A nanobody against a YcfA-like protein

An aspartate sits beside a lysine in a loop of the YcfA-like protein, our target, giving the site a charged edge. The site also takes in helices bearing leucines and a glutamate. The structures here are computed, and every effect on binding is a judgment drawn from a modelled interface, with nothing measured.

The target: MSKLSICDSKTMIKILMLLGFKELRQKGSHKFFINDKGLTTVIPVHNEDLTRGLIRKILKDINITIDEYEKLKKSI

The starting nanobody: EVQLVESGGGVVQPGRSLRLSCAASGFTFKDSFMHWVRQAPGKGLEWIGNIEVLGRTGYNPSLKSLVTISRDDSTNTLYLQMNSLRAEDTAIYYCARSGGYGGFRYNFGDFDSWGKGTLVTVSS

Structure prediction before any mutation:
């Protein structure tokens, strides 16, 4: 069972793009992403470390497991 | 130079199975969404399905029971398995890469690289 490691906004955006997400729009301090299945998530604009709570929410939004996230993170 | 080369086409009898291959080079295959698309004579392009970076697949609902897409990242090869072939499956079959990361499955404008295609003719 993989432990959830921290990443910053730039890294999470790269992961989203590997998973087929594209930026839909930016609203204030947040960027909205969508994929071709209609899943959406929101990433802070400022490039700083994301909290573990926010990372867990994003992974749930995009329907990937912690193991899949850790695998993708290592491939970057 | 991005290159996609389809192979495995030919003439097959109805009811038979056929596996097409797509050899990829010139890009990081493992990081790309790959797609199969076909064009029957006199018809428009029809999206067959894709395979994503994590290996998840998506299929055109009308073809889902007849096709399986797989990838081998160690040989940079994309596959399309087709079963129970019918005359209506006669088409040129193309592999394609989505532009950037991913791409929308029904937006062919997002596909930035295409092979030349391989012809499959289903005839008795």
């Amino acid at each position: 069972m993989s432990k959830l490691s921290i990443c910053d906004s730039k890294t999470m955006i790269k992961i989203l793009m590997l998973l087929g997400f594209k930026e839909l729009r930016q609203k204030g301090s947040h960027k909205f992403f969508i994929n071709d299945k209609g899943l959406t998530t929101v990433i802070p604009v400022h490039n700083e470390d994301l909290t573990r709570g926010l990372i867990r929410k994003i992974l749930k939004d995009i329907n990937i497991t912690i193991d899949e996230y850790e695998k993708l993170k290592k491939s970057i | 130079e991005v290159q996609l080369v389809e192979s495995g086409g030919g003439v097959v009898q109805p009811g038979r199975s056929l596996r097409l291959s797509c050899a990829a080079s010139g890009f990081t295959f493992k990081d790309s969404f790959m797609h199969w698309v076909r064009q029957a004579p006199g018809k428009g392009l029809e999206w067959i399905g894709n395979i994503e970076v994590l290996g998840r697949t998506g299929y055109n609902p009308s073809l889902k029971s007849l096709v399986t897409i797989s990838r081998d990242d160690s040989t940079n090869t994309l596959y399309l398995q087709m079963n129970s072939l019918r005359a209506e499956d006669t088409a040129i079959y193309y592999c394609a890469r989505s532009g950037g990361y991913g791409g929308f499955r029904y937006n062919f404008g997002d596909f930035d690289s295409w092979g030349k295609g391989t012809l499959v003719t289903v005839s008795s």

Numbering is sequential along each chain. Every edit is made in the binder, on the best design so far, which I call the template.

We begin with Asp31Ser, Leu54Asn and Phe104Leu. Asp31 in CDR1 rests on target Leu18, Leu54 in CDR2 on target Leu19, Glu68 and Leu72, and Phe104 in CDR3 on target Lys22, Asn35 and Asp36. The variant is predicted to bind far less tightly. It has no reliable pose, perhaps because a polar amide suits the target's leucines poorly.

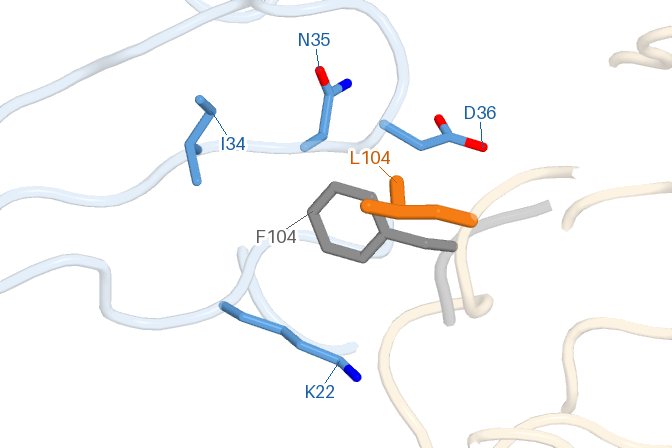
Phe104Leu by target Lys22 and Asp36, with the old side chain gray, the new orange and the target blue. Only one of the repeated predictions is pictured each time, with dashes for its possible hydrogen bonds; some don't hold up in repeat predictions, and the text doesn't count them.

Next come Leu54Ile, Arg56Tyr and Asp110Phe. Leu54 covers the leucine patch, Arg56 salt-bridges target Glu68 and hydrogen-bonds the target's Asn63 backbone, and Asp110 has no regular partner. The modelled complex is much looser. Its geometry is uncertain, but tyrosine cannot replace arginine's charge.

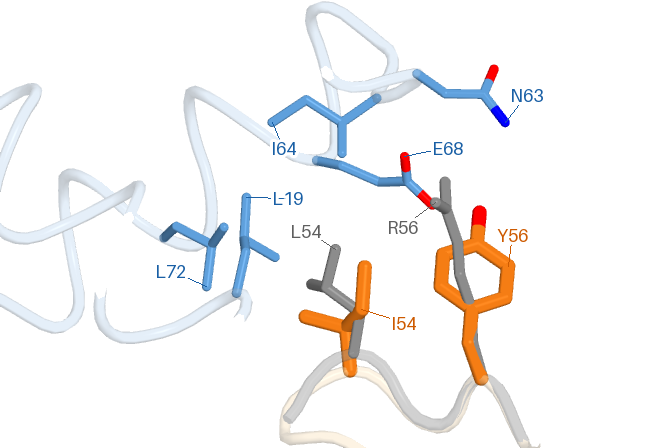
Leu54Ile and Arg56Tyr near target Leu19, Asn63 and Glu68.

Asp31Asn, Gly102Ile and Phe104Lys alter the contact with target Leu18, a glycine grazing target Gly20, and the ring against the aspartate loop. The computed verdict is favorable, and this becomes the template. Asn31 keeps its contact and Lys104 has no steady one, while the backbones of Ile102 and Gly103 hydrogen-bond target Asp36, and Tyr101 settles against target Asn35 and Asp36. Backbone amides suit a carboxylate, which may explain the gain.

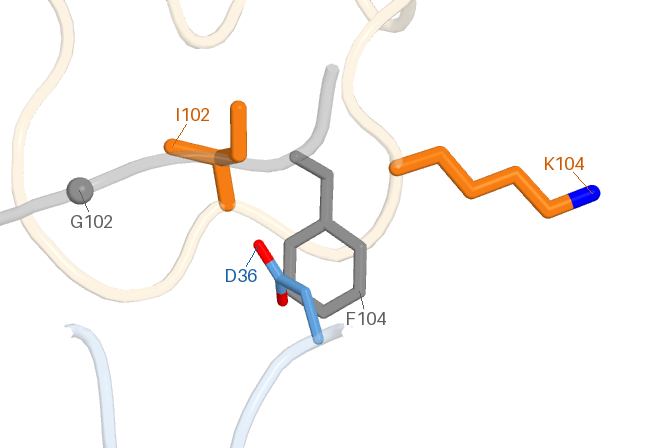
Phe104Lys and Gly102Ile beside target Asp36.

Leu54His, Tyr101Lys and Gly103Asn change the patch leucine, the tyrosine now lying across target Lys22 and Ile34 through Asp36, and the glycine bonded to that aspartate. We expect a binder much less able to bind. No clear pose emerges; losing two packing side chains could be why.

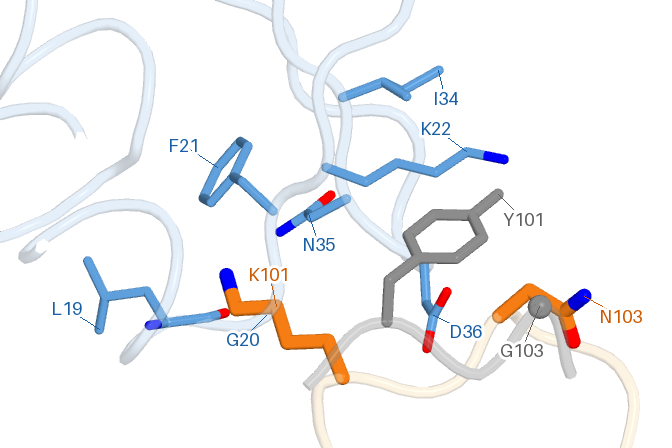
Tyr101Lys and Gly103Asn near target Lys22, Ile34 and Asp36.

Leu54Gln, Gly100Leu and Tyr101Gln replace the same two packing residues, plus a glycine skimming target Met17, Gly20 and Asp36. The predicted consequence is a large loss. The placement is unresolved, though glutamine probably covers the target's leucines poorly.

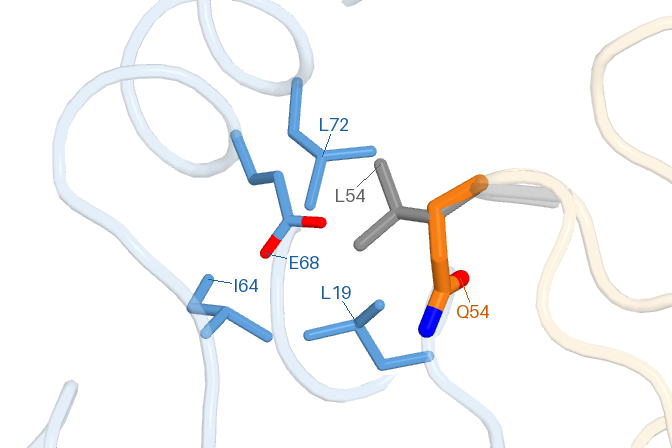
Leu54Gln among target Leu19, Ile64 and Leu72.

The next step combines Glu52Ala, Arg56Gly and Ile102Val. The old residues engage target Lys37, Glu68 and Asp36, respectively. Next to the template, computed binding is far worse. The binder finds no definite position, plausibly because two salt bridges go at once.

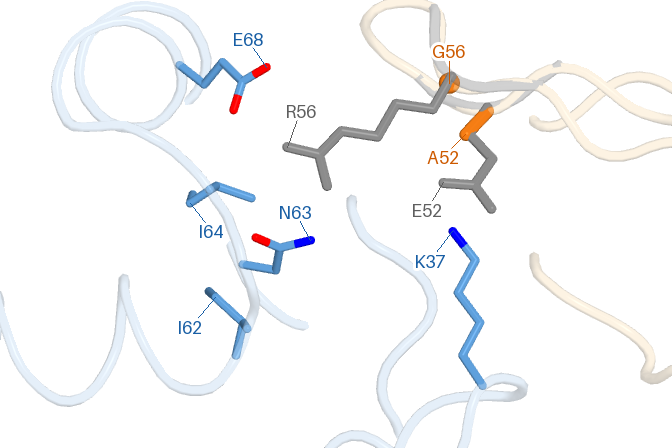
Glu52Ala and Arg56Gly with target Lys37, Asn63 and Glu68.

Glu52Asp, Arg56Lys and Tyr101Phe swap both salt-bridging residues and the tyrosine on the aspartate loop for close relatives. By prediction, the variant may well bind less tightly. Both charges survive but a dependable pose does not, suggesting that reach or hydrogen-bond geometry also matters.

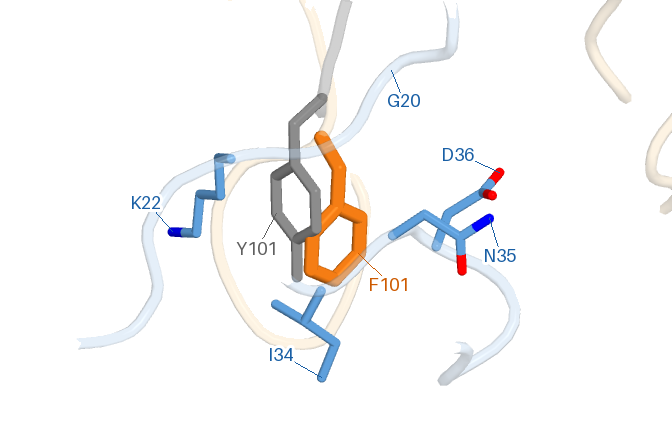
Tyr101Phe against target Lys22, Asn35 and Asp36.

In Phe29Ile, Ile102Val and Lys104Phe, only Ile102 starts with a steady contact, its backbone bond to target Asp36. The complex is expected to be far looser. There is no trustworthy pose, and the contacts do not explain the loss.

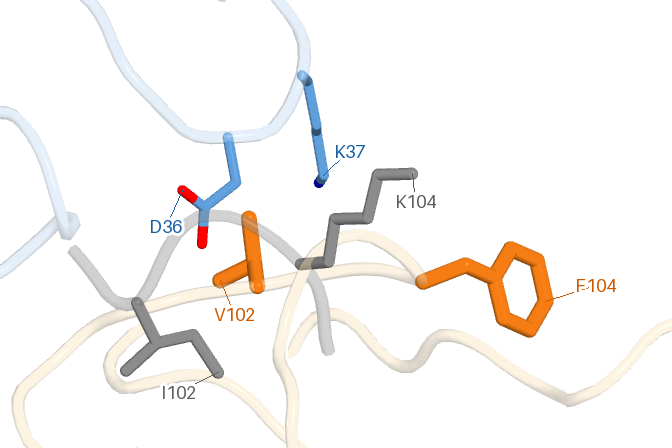
Ile102Val and Lys104Phe by target Asp36 and Lys37.

Asn31Tyr, Gly100Leu and Gly103His enlarge the residue on target Leu18 and two glycines close to target Asp36. The computed verdict is strongly unfavorable. Without a settled pose, I can only suspect that the added bulk crowds CDR3.

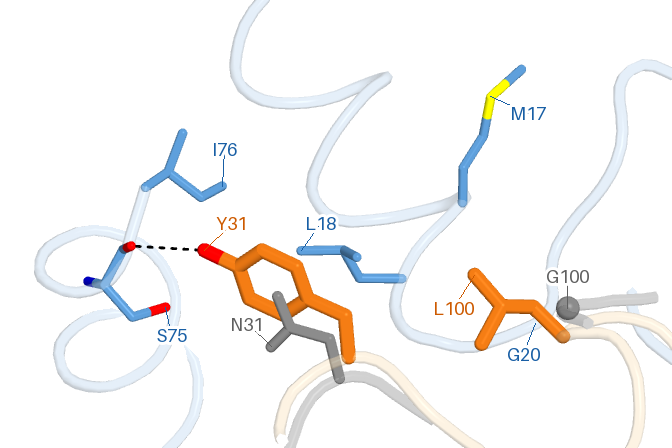
Asn31Tyr and Gly100Leu near target Met17, Leu18 and Gly20.

Phe33Tyr, Tyr101Met and Gly103Lys alter the ring on target Leu19 and Gly20, along with two contacts to the aspartate loop. The binder is predicted to be far less able to bind. It docks in no convincing way, and any of the three edits could be responsible.

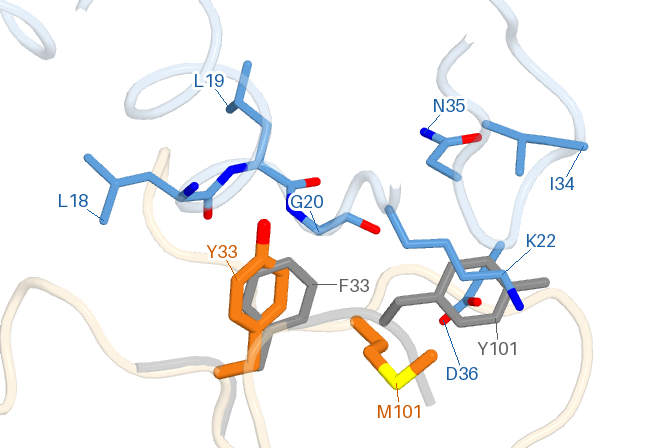
Tyr101Met and Phe33Tyr with target Leu19, Gly20 and Asp36.

Phe33Met, Gly100Gln and Gly103Leu revisit that ring and the glycines near target Asp36. The modelled result is a loss. Met33 only brushes target Leu19 and Gly20, Gln100 makes glancing contacts, and Leu103 grazes target Lys22 without bonding to the aspartate. Thinner packing and the missing bond probably both contribute.

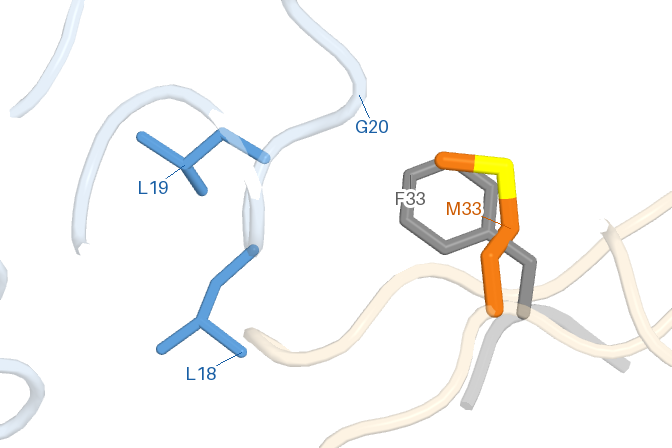
Phe33Met over target Leu18, Leu19 and Gly20.

Asn31Ser, Arg56Thr and Gly103Ala change residues that meet target Leu18, Glu68 and Asp36, respectively. Predicted binding is far worse than the template's. The pose is undetermined, but threonine lacks the length and charge for the salt bridge, a likely cost.

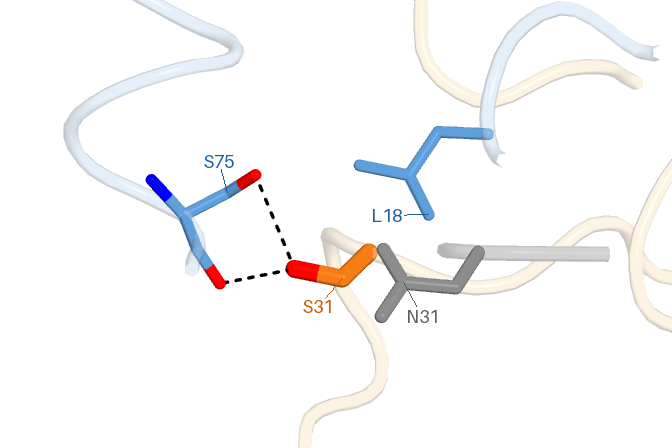
Asn31Ser near target Leu18 and Ser75.

Glu52Tyr, Leu54His and Ile102Arg replace the partners of target Lys37, the leucine patch and target Asp36. This variant is expected to bind much less tightly. No firm pose appears; as with the other polar replacements at 54, poorer hydrophobic packing is a plausible cause.

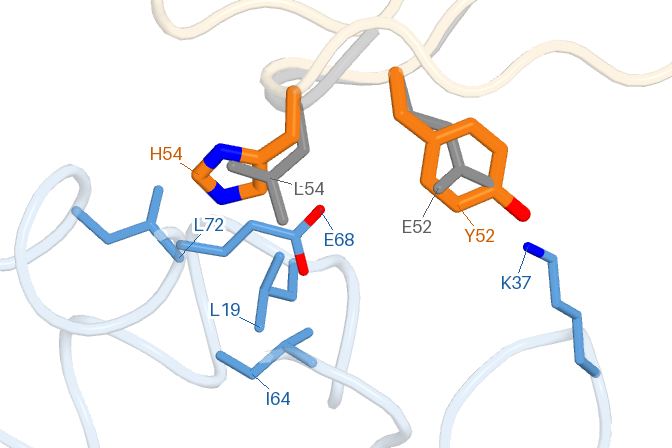
Leu54His and Glu52Tyr by target Leu19, Lys37 and Leu72.

Gly58Asp, Ser98Pro and Tyr101Asn involve two residues without steady contacts and the tyrosine on the aspartate loop. The modelled complex is far tighter, and the variant becomes the template. Asp58 salt-bridges target Lys37. Asn101 hydrogen-bonds the backbone of target Leu18 and uses its own backbone to bond target Lys22, while the binder's Lys104 backbone picks up target Asp36. Pro98 has no lasting contact but may stiffen CDR3. The new polar bonds probably help, though the three edits cannot be separated.

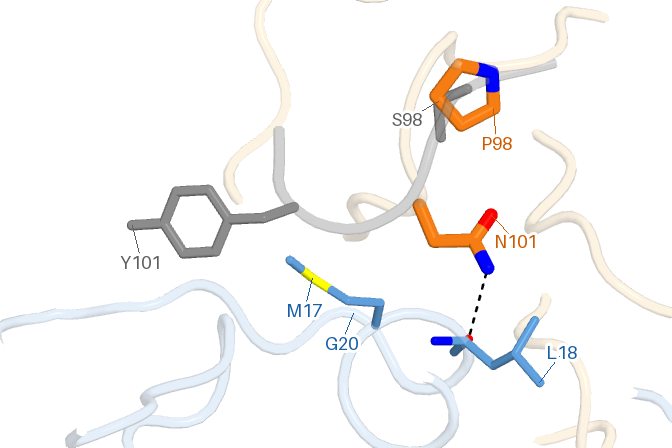
Tyr101Asn and Ser98Pro with target Met17, Leu18 and Gly20.

Arg56Ile, Gly103Glu and Arg105Asn change the partner of target Glu68 and two residues touching target Asp36. The computed verdict is heavily unfavorable. No pose is secure, perhaps because the binder becomes more negative opposite two carboxylates.

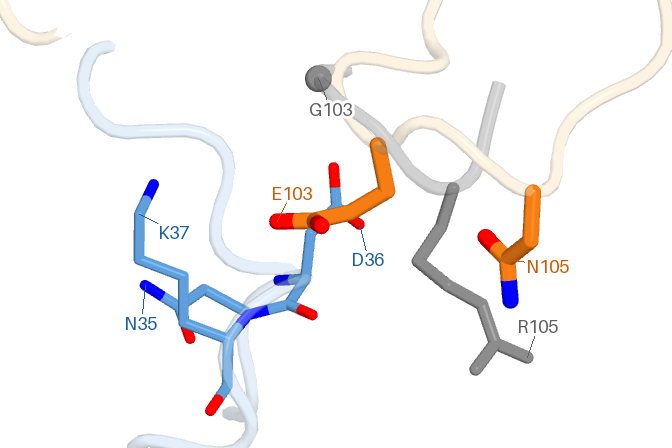
Gly103Glu and Arg105Asn beside target Asn35, Asp36 and Lys37.

With Phe29Ile, Glu52Gln and Arg105Tyr, the old phenylalanine has no regular partner, the glutamate pairs with target Lys37, and the arginine leans on target Asp36. We expect a much weaker binder. Its placement is unclear, and removing two complementary charges may be the reason.

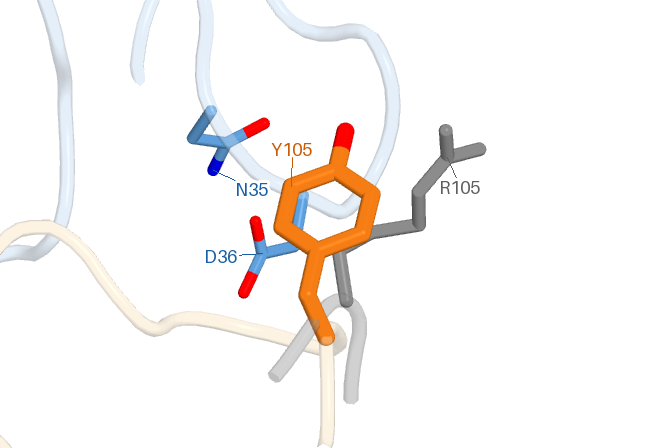
Arg105Tyr next to target Asn35 and Asp36.

Asp58Trp, Gly99Lys and Ile102Ser replace a salt bridge to target Lys37, a glycine without steady contacts, and an isoleucine now just skimming target Lys22 and Asp36. The prediction is a gain, and all three carry forward. Trp58 lies against target Lys37, Lys99 finds no steady partner, and Ser102 grazes target Asp36. The binder also loses Glu52's salt bridge and Asn101's bond to target Lys22. An indole along the lysine's aliphatic stem may compensate, but the contacts explain this only partly.

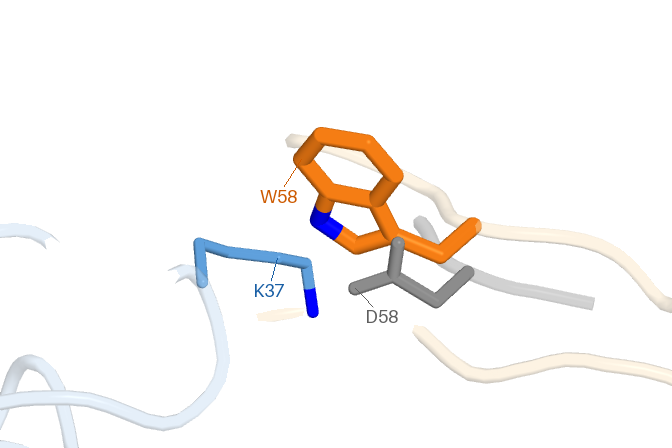
Asp58Trp beside target Lys37.

Arg56Asn, Gly100Tyr and Gly103Ser alter the arginine on target Asn63 and Glu68, and glycines whose backbones now bond target Lys22 and Asp36. Next to the template, modelled binding is worse. Asn56 loses both partners and Tyr100 merely brushes the lysine, although Ser103 keeps its bond. The binder's Asn31 gains hydrogen bonds to target Ser75 and its Glu52 regains the salt bridge, apparently without making up the difference.

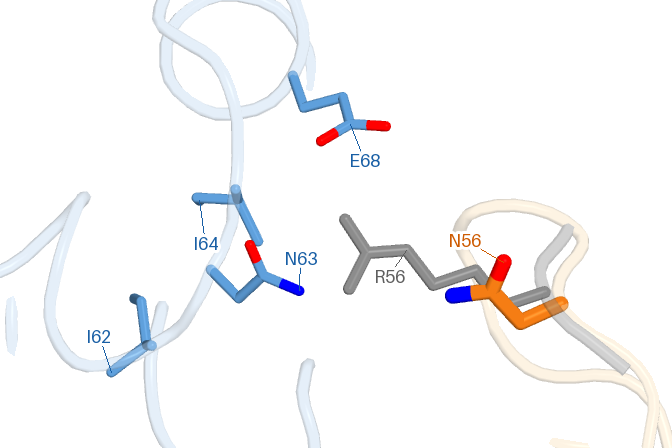
Arg56Asn near target Asn63, Ile64 and Glu68.

The best design is therefore the template carrying Asp31Asn, Gly58Trp, Ser98Pro, Gly99Lys, Tyr101Asn, Gly102Ser and Phe104Lys. It is predicted to bind far better than the start, through a confidently modelled interface.

Its sequence: EVQLVESGGGVVQPGRSLRLSCAASGFTFKNSFMHWVRQAPGKGLEWIGNIEVLGRTWYNPSLKSLVTISRDDSTNTLYLQMNSLRAEDTAIYYCARPKGNSGKRYNFGDFDSWGKGTLVTVSS

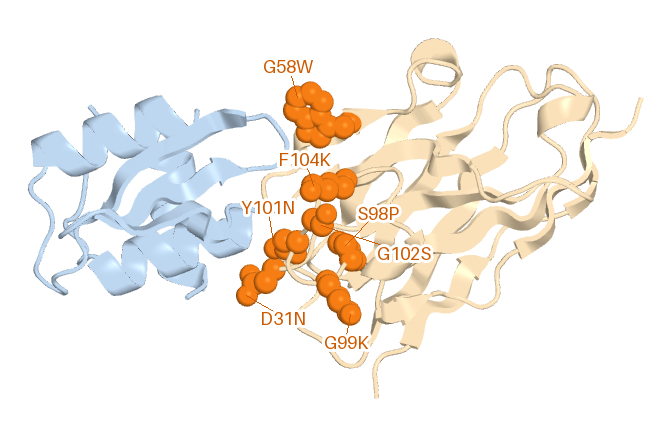
The final complex, with the target pale blue, the binder pale orange and the changed side chains as orange spheres.

Against this target, the predictions favor hydrophobic cover for the helical patch: binder Phe33 on target Leu19 and Gly20, and binder Leu54 among target Leu19, Ile64, Glu68 and Leu72. They favor arginine at 56 to reach both target Glu68 and the Asn63 backbone. Binder Asn31 rests on target Leu18, and position 58 can meet target Lys37 by charge or, as in the best design, with an aromatic face.

In CDR3 they mainly favor backbone hydrogen bonds, from Gly100 to target Lys22 and from Gly103 and Lys104 to target Asp36, with a short amide at 101 bonding the backbone of target Leu18. They argue against replacing binder Phe33, Leu54 or Arg56, even with close relatives, and against adding side chains at 100 or 103. Every such variant is predicted to bind worse, although each carries other edits, so these preferences remain inferences from combinations.